Q: The target is the arsenite efflux transporter metallochaperone ArsD, from Bacillaceae.

Target sequence: MATIEIFDPALCCATGVCGPSVDPELTRIATAIFLLEKRGIDIKRYNLANDAQFFVNEIKVQQLLEEKGIDVLPVVLVNKEVKKLGDYPTNDELEQWTGIPKMDLDKKEEKSKGISLL

Starting minibinder: PSMPERVKNALLRIFREEFGERVSIVIKRLSKDAFEFKIRYRKRGEEVDVMEMRMHKDELPNFLSMLRNDKEVARLHLMLLRKAIKKAEAQ

Here is the predicted structure of the unmutated complex.
């Protein structure tokens, strides 16, 4: 069972609705995470501002920030091992790590998304 | 002072110990519920943006508490600013 941890920069929301810095990749990854969570995958996002204690407590992330600075974010850990730096996982990578088909991570209709995306 | 201003002042207290008055922060309201904290640095008379943080209003109280009460969180943000300033000075 893979545990995925994504250490984000300081974003006002995970879906990117916070002004001119909206990034379509934030929408893609937010959708993928929501669908993975529905499938029971243990996947978490930590925000540099509001979840700063997780950054402090993860030595691998702290060392990367000290070595490379803030542009190293996002940092992706899979089972506590660094798997990606500087970009969010692609849906192909998420399939590789979780076994969930990438076609199931890219939904066009969201009838009842709920509040989990928040 | 408002909650965004309290966060700004807490950040400035941390940052100005090392960088003095060369560091300033501009608060920009992005929406009804969201703010951007743009950290600026004076390089040879020119102010440049070196770092930014965007937060929902509901995140501000917890962030303020961490800045005031957790030395490691304070050190993390100072280290990140230091690296951002070093990058800006190299340009």
């Amino acid at each position: 069972m893979a545990t995925i941890e994504i250490f984000d920069p300081a974003l006002c929301c995970a879906t990117g609705v916070c002004g001119p810095s909206v990034d379509p990749e934030l929408t893609r990854i937010a959708t993928a995470i929501f669908l993975l969570e529905k499938r029971g995958i243990d996947i978490k996002r930590y925000n540099l501002a509001n979840d700063a204690q997780f950054f402090v407590n993860e030595i691998k992330v702290q060392q990367l920030l000290e070595e490379k600075g803030i542009d190293v974010l996002p940092v992706v850990l899979v089972n506590k091992e660094v798997k990606k730096l500087g970009d969010y996982p692609t849906n192909d990578e998420l399939e590789q790590w979780t076994g969930i088909p990438k076609m199931d991570l890219d939904k066009k209709e969201e009838k009842s998304k709920g509040i989990s995306l928040l | 002072p408002s909650m965004p201003e309290r966060v700004k002042n807490a950040l400035l207290r941390i940052f100005r110990e090392e960088f003095g008055e060369r560091v300033s922060i501009v608060i920009k309201r992005l929406s009804k519920d969201a703010f951007e904290f743009k950290i600026r640095y004076r390089k040879r008379g020119e102010e440049v943006d070196v770092m930014e943080m965007r937060m929902h209003k509901d995140e501000l109280p917890n962030f303020l508490s961490m800045l005031r009460n957790d030395k490691e969180v304070a050190r993390l943000h100072l280290m990140l600013l230091r690296k951002a300033i070093k990058k800006a000075e190299a340009q």

A: Every structure, gain, loss and neutral effect described here is a computational estimate, not a measurement.

Q: Would you expect the binder substitution E59R to destabilise the complex?

A: Yes, the complex is likely destabilised. In the binder's second helix, arginine rests against target N50 just as glutamate does, but binder R54 loses its packing against target L11. A long, positive side chain may suit this spot poorly.

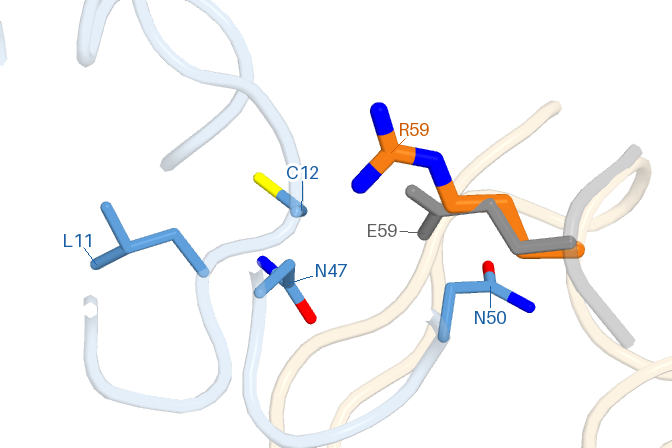
E59R near target L11, C12, N47 and N50, with the old side chain gray, the new one orange and target residues blue. Dashes in these pictures mark polar contacts in a single prediction; the discussion ignores those that don't recur across predictions.

Q: Where does E59D land relative to the parent sequence?

A: Above it, as predicted binding goes. Aspartate keeps the contact with target N50, and binder K83 gains a hydrogen bond to the backbone of target E67. A shorter acid may sit more neatly beside N50, though the contacts don't establish that. E59D joins the parent sequence.

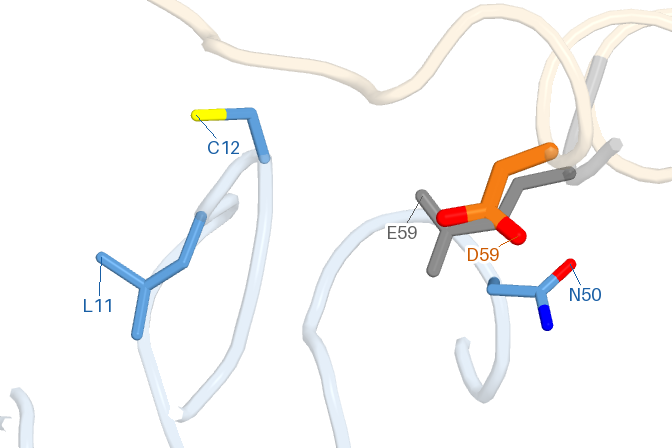
E59D with target L11, C12 and N50.

Q: Does K83N represent an improvement in binding?

A: No, predicted binding is neither better nor worse. From the third helix, lysine hydrogen-bonds to the backbone of target E66 and E67 and lies against K68 and G69. Asparagine keeps only the E66 bond and the G69 contact. Binder K87 trades a salt bridge with target D71 for a bond to the K68 backbone. K83 stays.

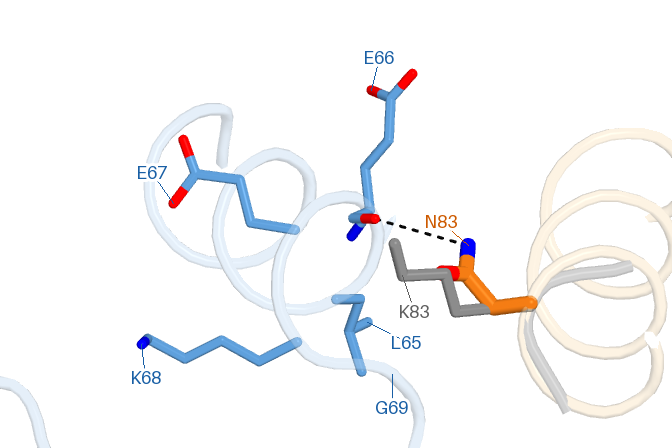
K83N with target residues L65 through G69.

Q: Where does the V73F variant stand against the parent sequence?

A: Far behind it in the predictions. This third-helix valine nestles against target A52, and with phenylalanine no reliable bound arrangement emerges. The ring is probably too big for such a close fit.

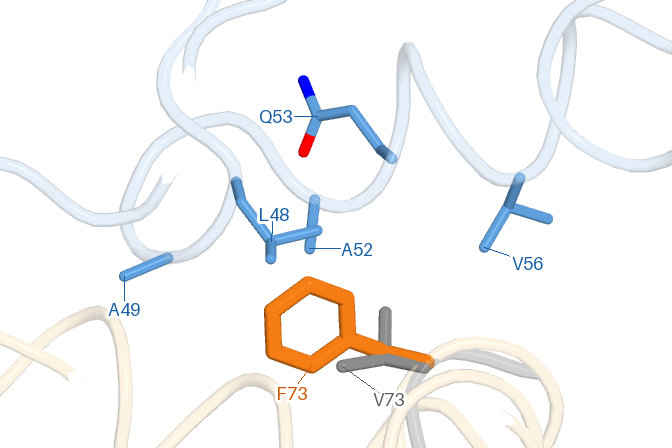
V73F laid onto the parent's pose, with target L48, A49, A52, Q53 and V56.

Q: Does L76N help or hurt?

A: It is predicted to hurt badly. Leucine, one helical turn further on, meets target V56, while the asparagine variant cannot be placed on the target with any certainty. A polar amide is presumably a poor partner for that hydrophobic surface.

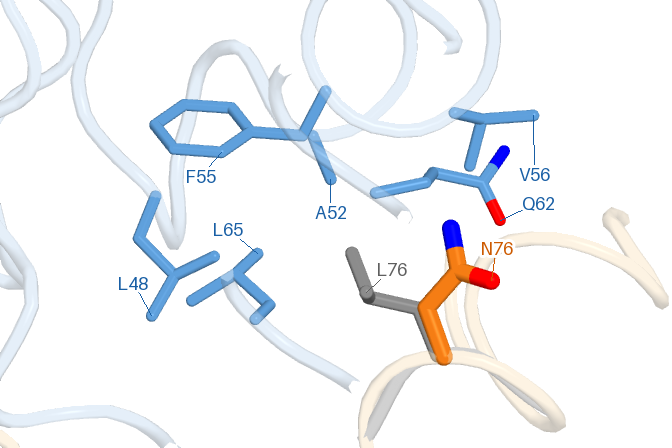
L76N overlaid on the parent's pose, with target F55, V56 and L65.

Q: Gain, loss or no change from R54W?

A: A large predicted loss. R54, on the third strand, forms backbone hydrogen bonds with target A10, L11 and C12, and leans on L11. Tryptophan drops the L11 bond while adding packing against target C12, G19 and P20. Despite touching more, the bulky, hydrophobic ring may disturb the pairing with this loop.

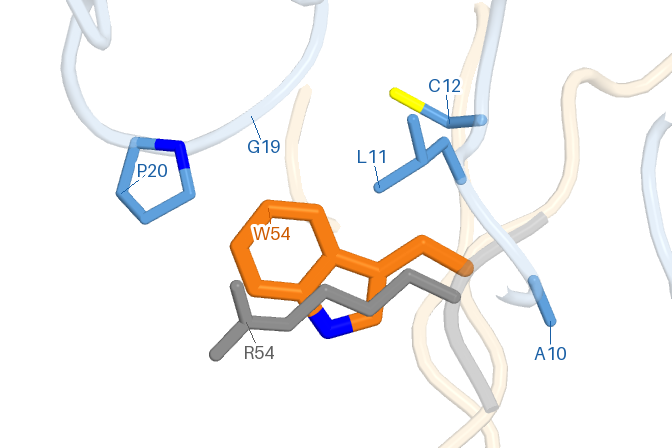
R54W with target A10, L11, C12, G19 and P20.

Q: Would you expect H56N to destabilise the complex?

A: No, stability likely stays the same. At this third-strand position, both histidine and asparagine only graze target C12, so there seems little to lose. The parent sequence keeps H56.

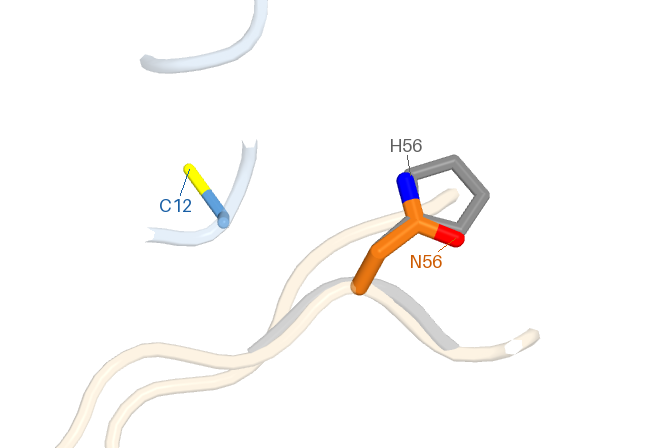
H56N beside target C12.

Q: Where does R54L land relative to the parent sequence?

A: Below it in predicted binding. Leucine keeps arginine's backbone bonds to target A10 and C12 and still touches L11, but the hydrogen bond to L11 goes. Since tryptophan also fares poorly, this position may prefer a polar side chain.

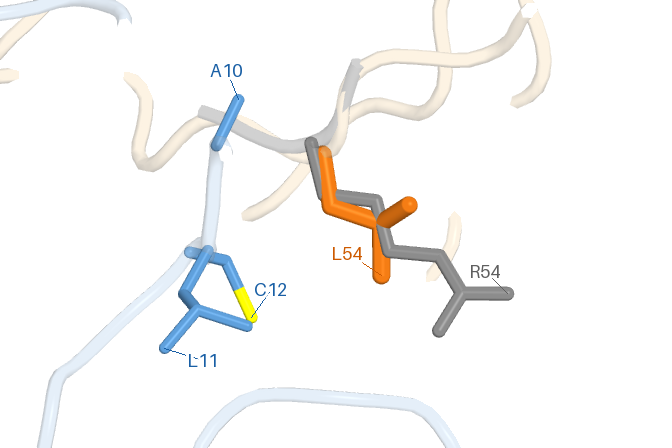
R54L with target A10, L11 and C12.

Q: Does K83G improve binding?

A: No, it is a predicted regression. Lysine's hydrogen bonds and packing along target E66 to G69 disappear, and glycine makes no lasting contact. As asparagine is tolerated, the position seems to need a side chain that reaches the target backbone. Glycine may also loosen the binder's helix.

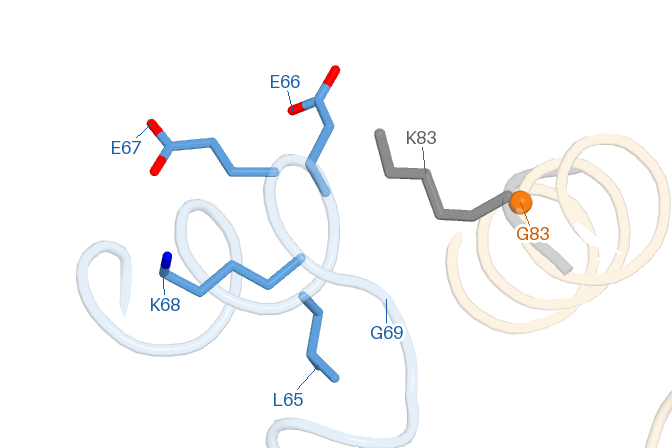
K83G with target residues L65 through G69.

Q: Where does E72D stand in terms of binding the target?

A: Level with the parent sequence in the predictions. Both acids touch target V56 from the third helix, so the extra length appears unimportant. E72 stays.

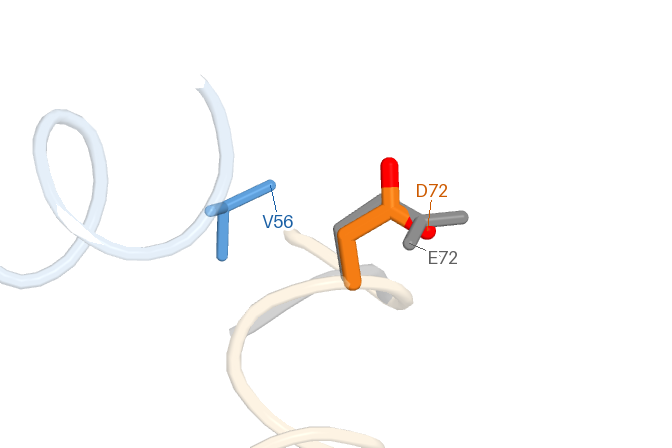
E72D beside target V56.

Q: Does F63R help or hurt?

A: It hurts the predicted binding severely. The phenylalanine, in the second helix, covers target A49, and the arginine variant yields no trustworthy model of the complex. Putting a charge into this nonpolar contact is probably costly, and could unsettle the binder's own packing.

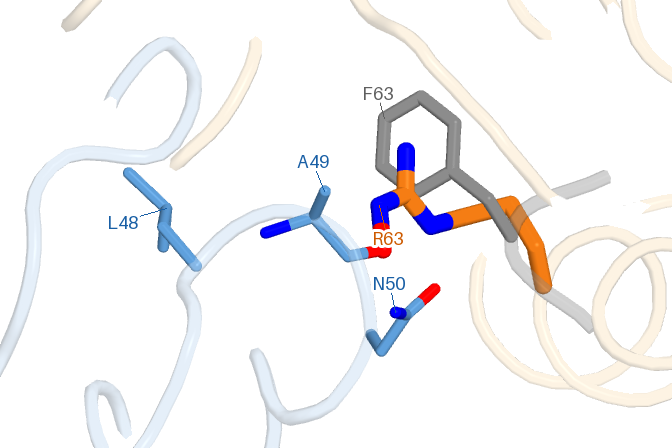
F63R superimposed on the parent's pose, with target L48, A49 and N50.

Q: Gain, loss or no change from L80I?

A: A predicted gain. Like leucine, isoleucine reaches from the third helix to target L48, L65 and I70. Binder L76 now also meets target F55, while binder K83 gives up its bond to the target's E66 backbone. The different branching may seat the helix more snugly on this hydrophobic patch. L80I is carried forward with E59D.

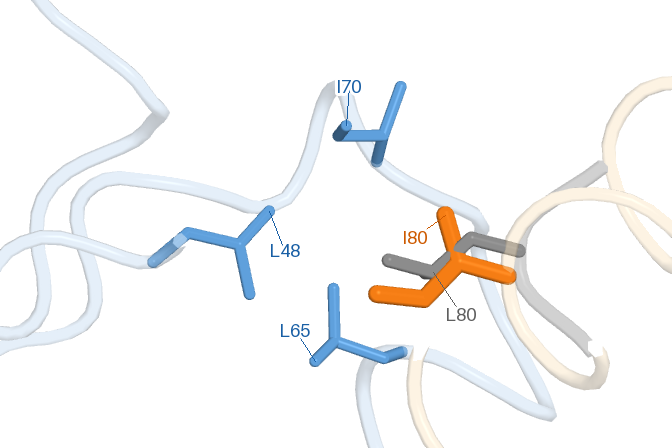
L80I with target L48, L65 and I70.

Q: Would you expect M55I to destabilise the complex?

A: No, stability is likely unchanged. Methionine and isoleucine both contact target A49 from the third strand, suggesting that either hydrophobic shape will do. M55 is retained.

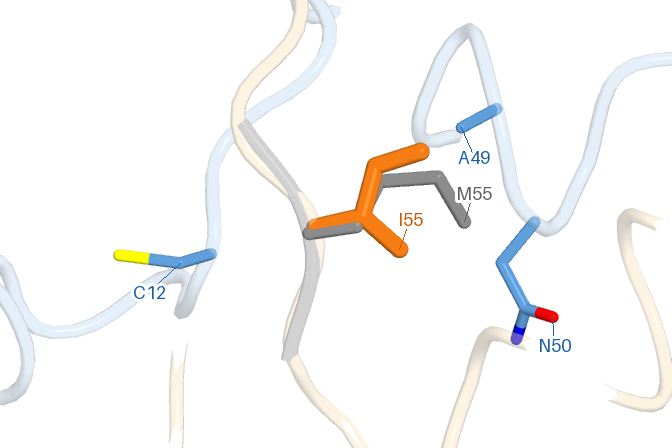
M55I with target C12, A49 and N50.

Q: Where does R54D land relative to the parent sequence?

A: On par, by prediction. In the current parent, arginine has backbone bonds to target A10 and C12 and touches L11. Aspartate keeps these, adding a backbone bond to L11 and packing against C12. Reversing the charge is tolerated where tryptophan and leucine are not, so polarity seems to matter more than the sign of the charge. R54 stays.

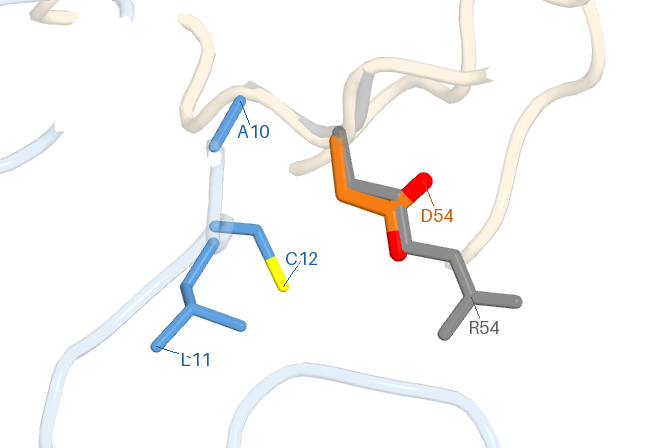
R54D with target A10, L11 and C12.

Q: Does M53R represent an improvement?

A: No, a large predicted regression. This third-strand methionine sits against target A10 and A49, whereas arginine merely brushes A10 and L48. Binder R54 loses its bond to target A10 and its packing against L11, binder A34 shifts from target C12 to C18, and binder H77 picks up target L48. A charge in this nonpolar site probably pushes the strand out of place.

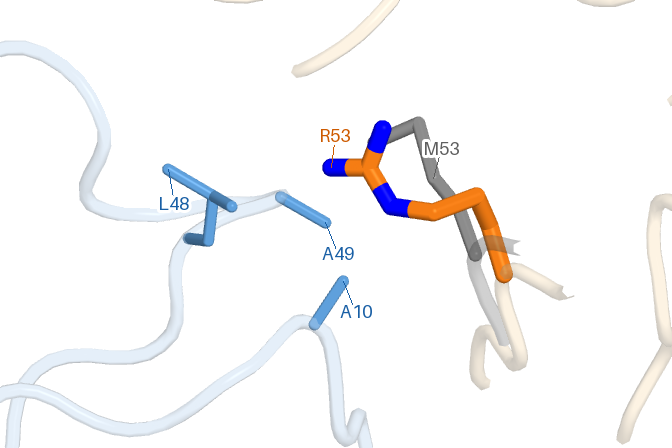
M53R with target A10, L48 and A49.

Q: Where does the M53L variant stand against the parent sequence?

A: Level with it in computed binding. Leucine keeps methionine's contact with target A10 but loses A49. Beside the arginine result, this suggests that hydrophobic character counts for more than exact reach. M53 stays.

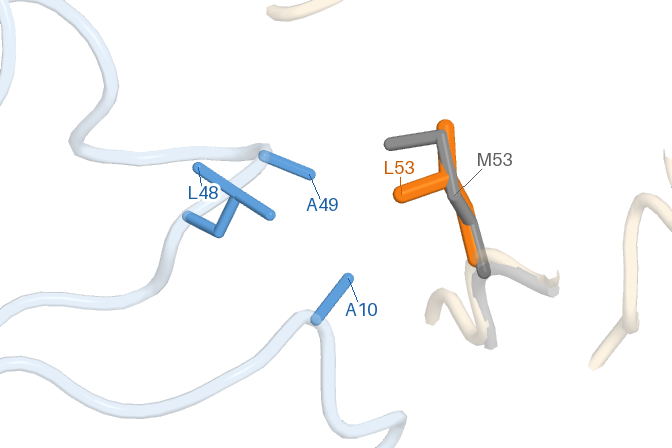
M53L with target A10, L48 and A49.

Q: Does M51F help or hurt?

A: Neither, in the predictions. In the parent sequence, this third-strand methionine has no persistent contact with the target. Phenylalanine reaches target I70, but binder M53 loses target A49 and binder I80 loses target L65, so the changes may cancel. M51 is kept.

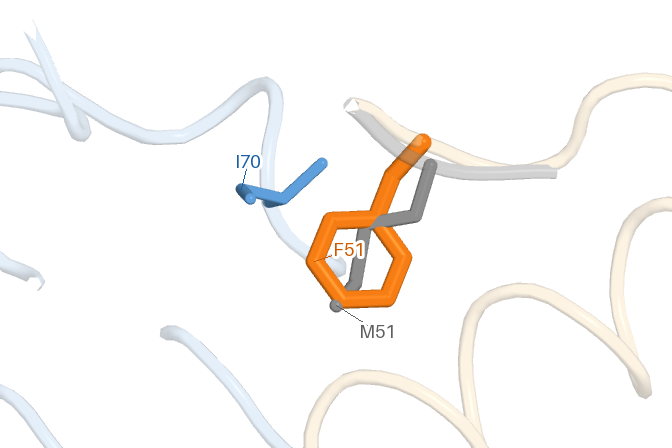
M51F beside target I70.

Q: Which design comes out best overall?

A: The one carrying E59D and L80I, which is predicted to bind far better than the starting design. In its modelled complex, binder D59 hydrogen-bonds to target N50 as well as resting against it.

Final sequence: PSMPERVKNALLRIFREEFGERVSIVIKRLSKDAFEFKIRYRKRGEEVDVMEMRMHKDDLPNFLSMLRNDKEVARLHLMILRKAIKKAEAQ

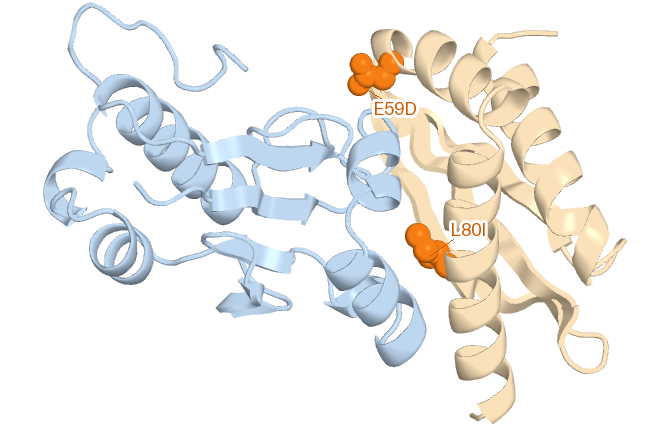
The final complex, with the target pale blue, the binder pale orange and the side chains that differ from the start as orange spheres.

Q: What does this target want from a binder?

A: The predictions favor closely fitted hydrophobic side chains at the centre of the interface. On the binder's third helix, that means a small V73 against target A52, L76 against F55 and V56, and isoleucine at 80 against L48, L65 and I70. Binder F63 covers target A49, helped by methionine or isoleucine at 55, while methionine or leucine at 53 meets target A10.

Around that centre, they favor polar residues: aspartate at binder position 59 beside target N50, arginine or aspartate at 54, whose backbone pairs with the target's A10 to C12 loop, and lysine or asparagine at 83 to reach the target backbone around E66 and E67. Binder positions 51, 56 and 72 tolerate the substitutions tried.

The predictions argue against arginine at 53, 59 or 63, a large ring at 73, a polar amide at 76, hydrophobic replacements at 54 and glycine at 83.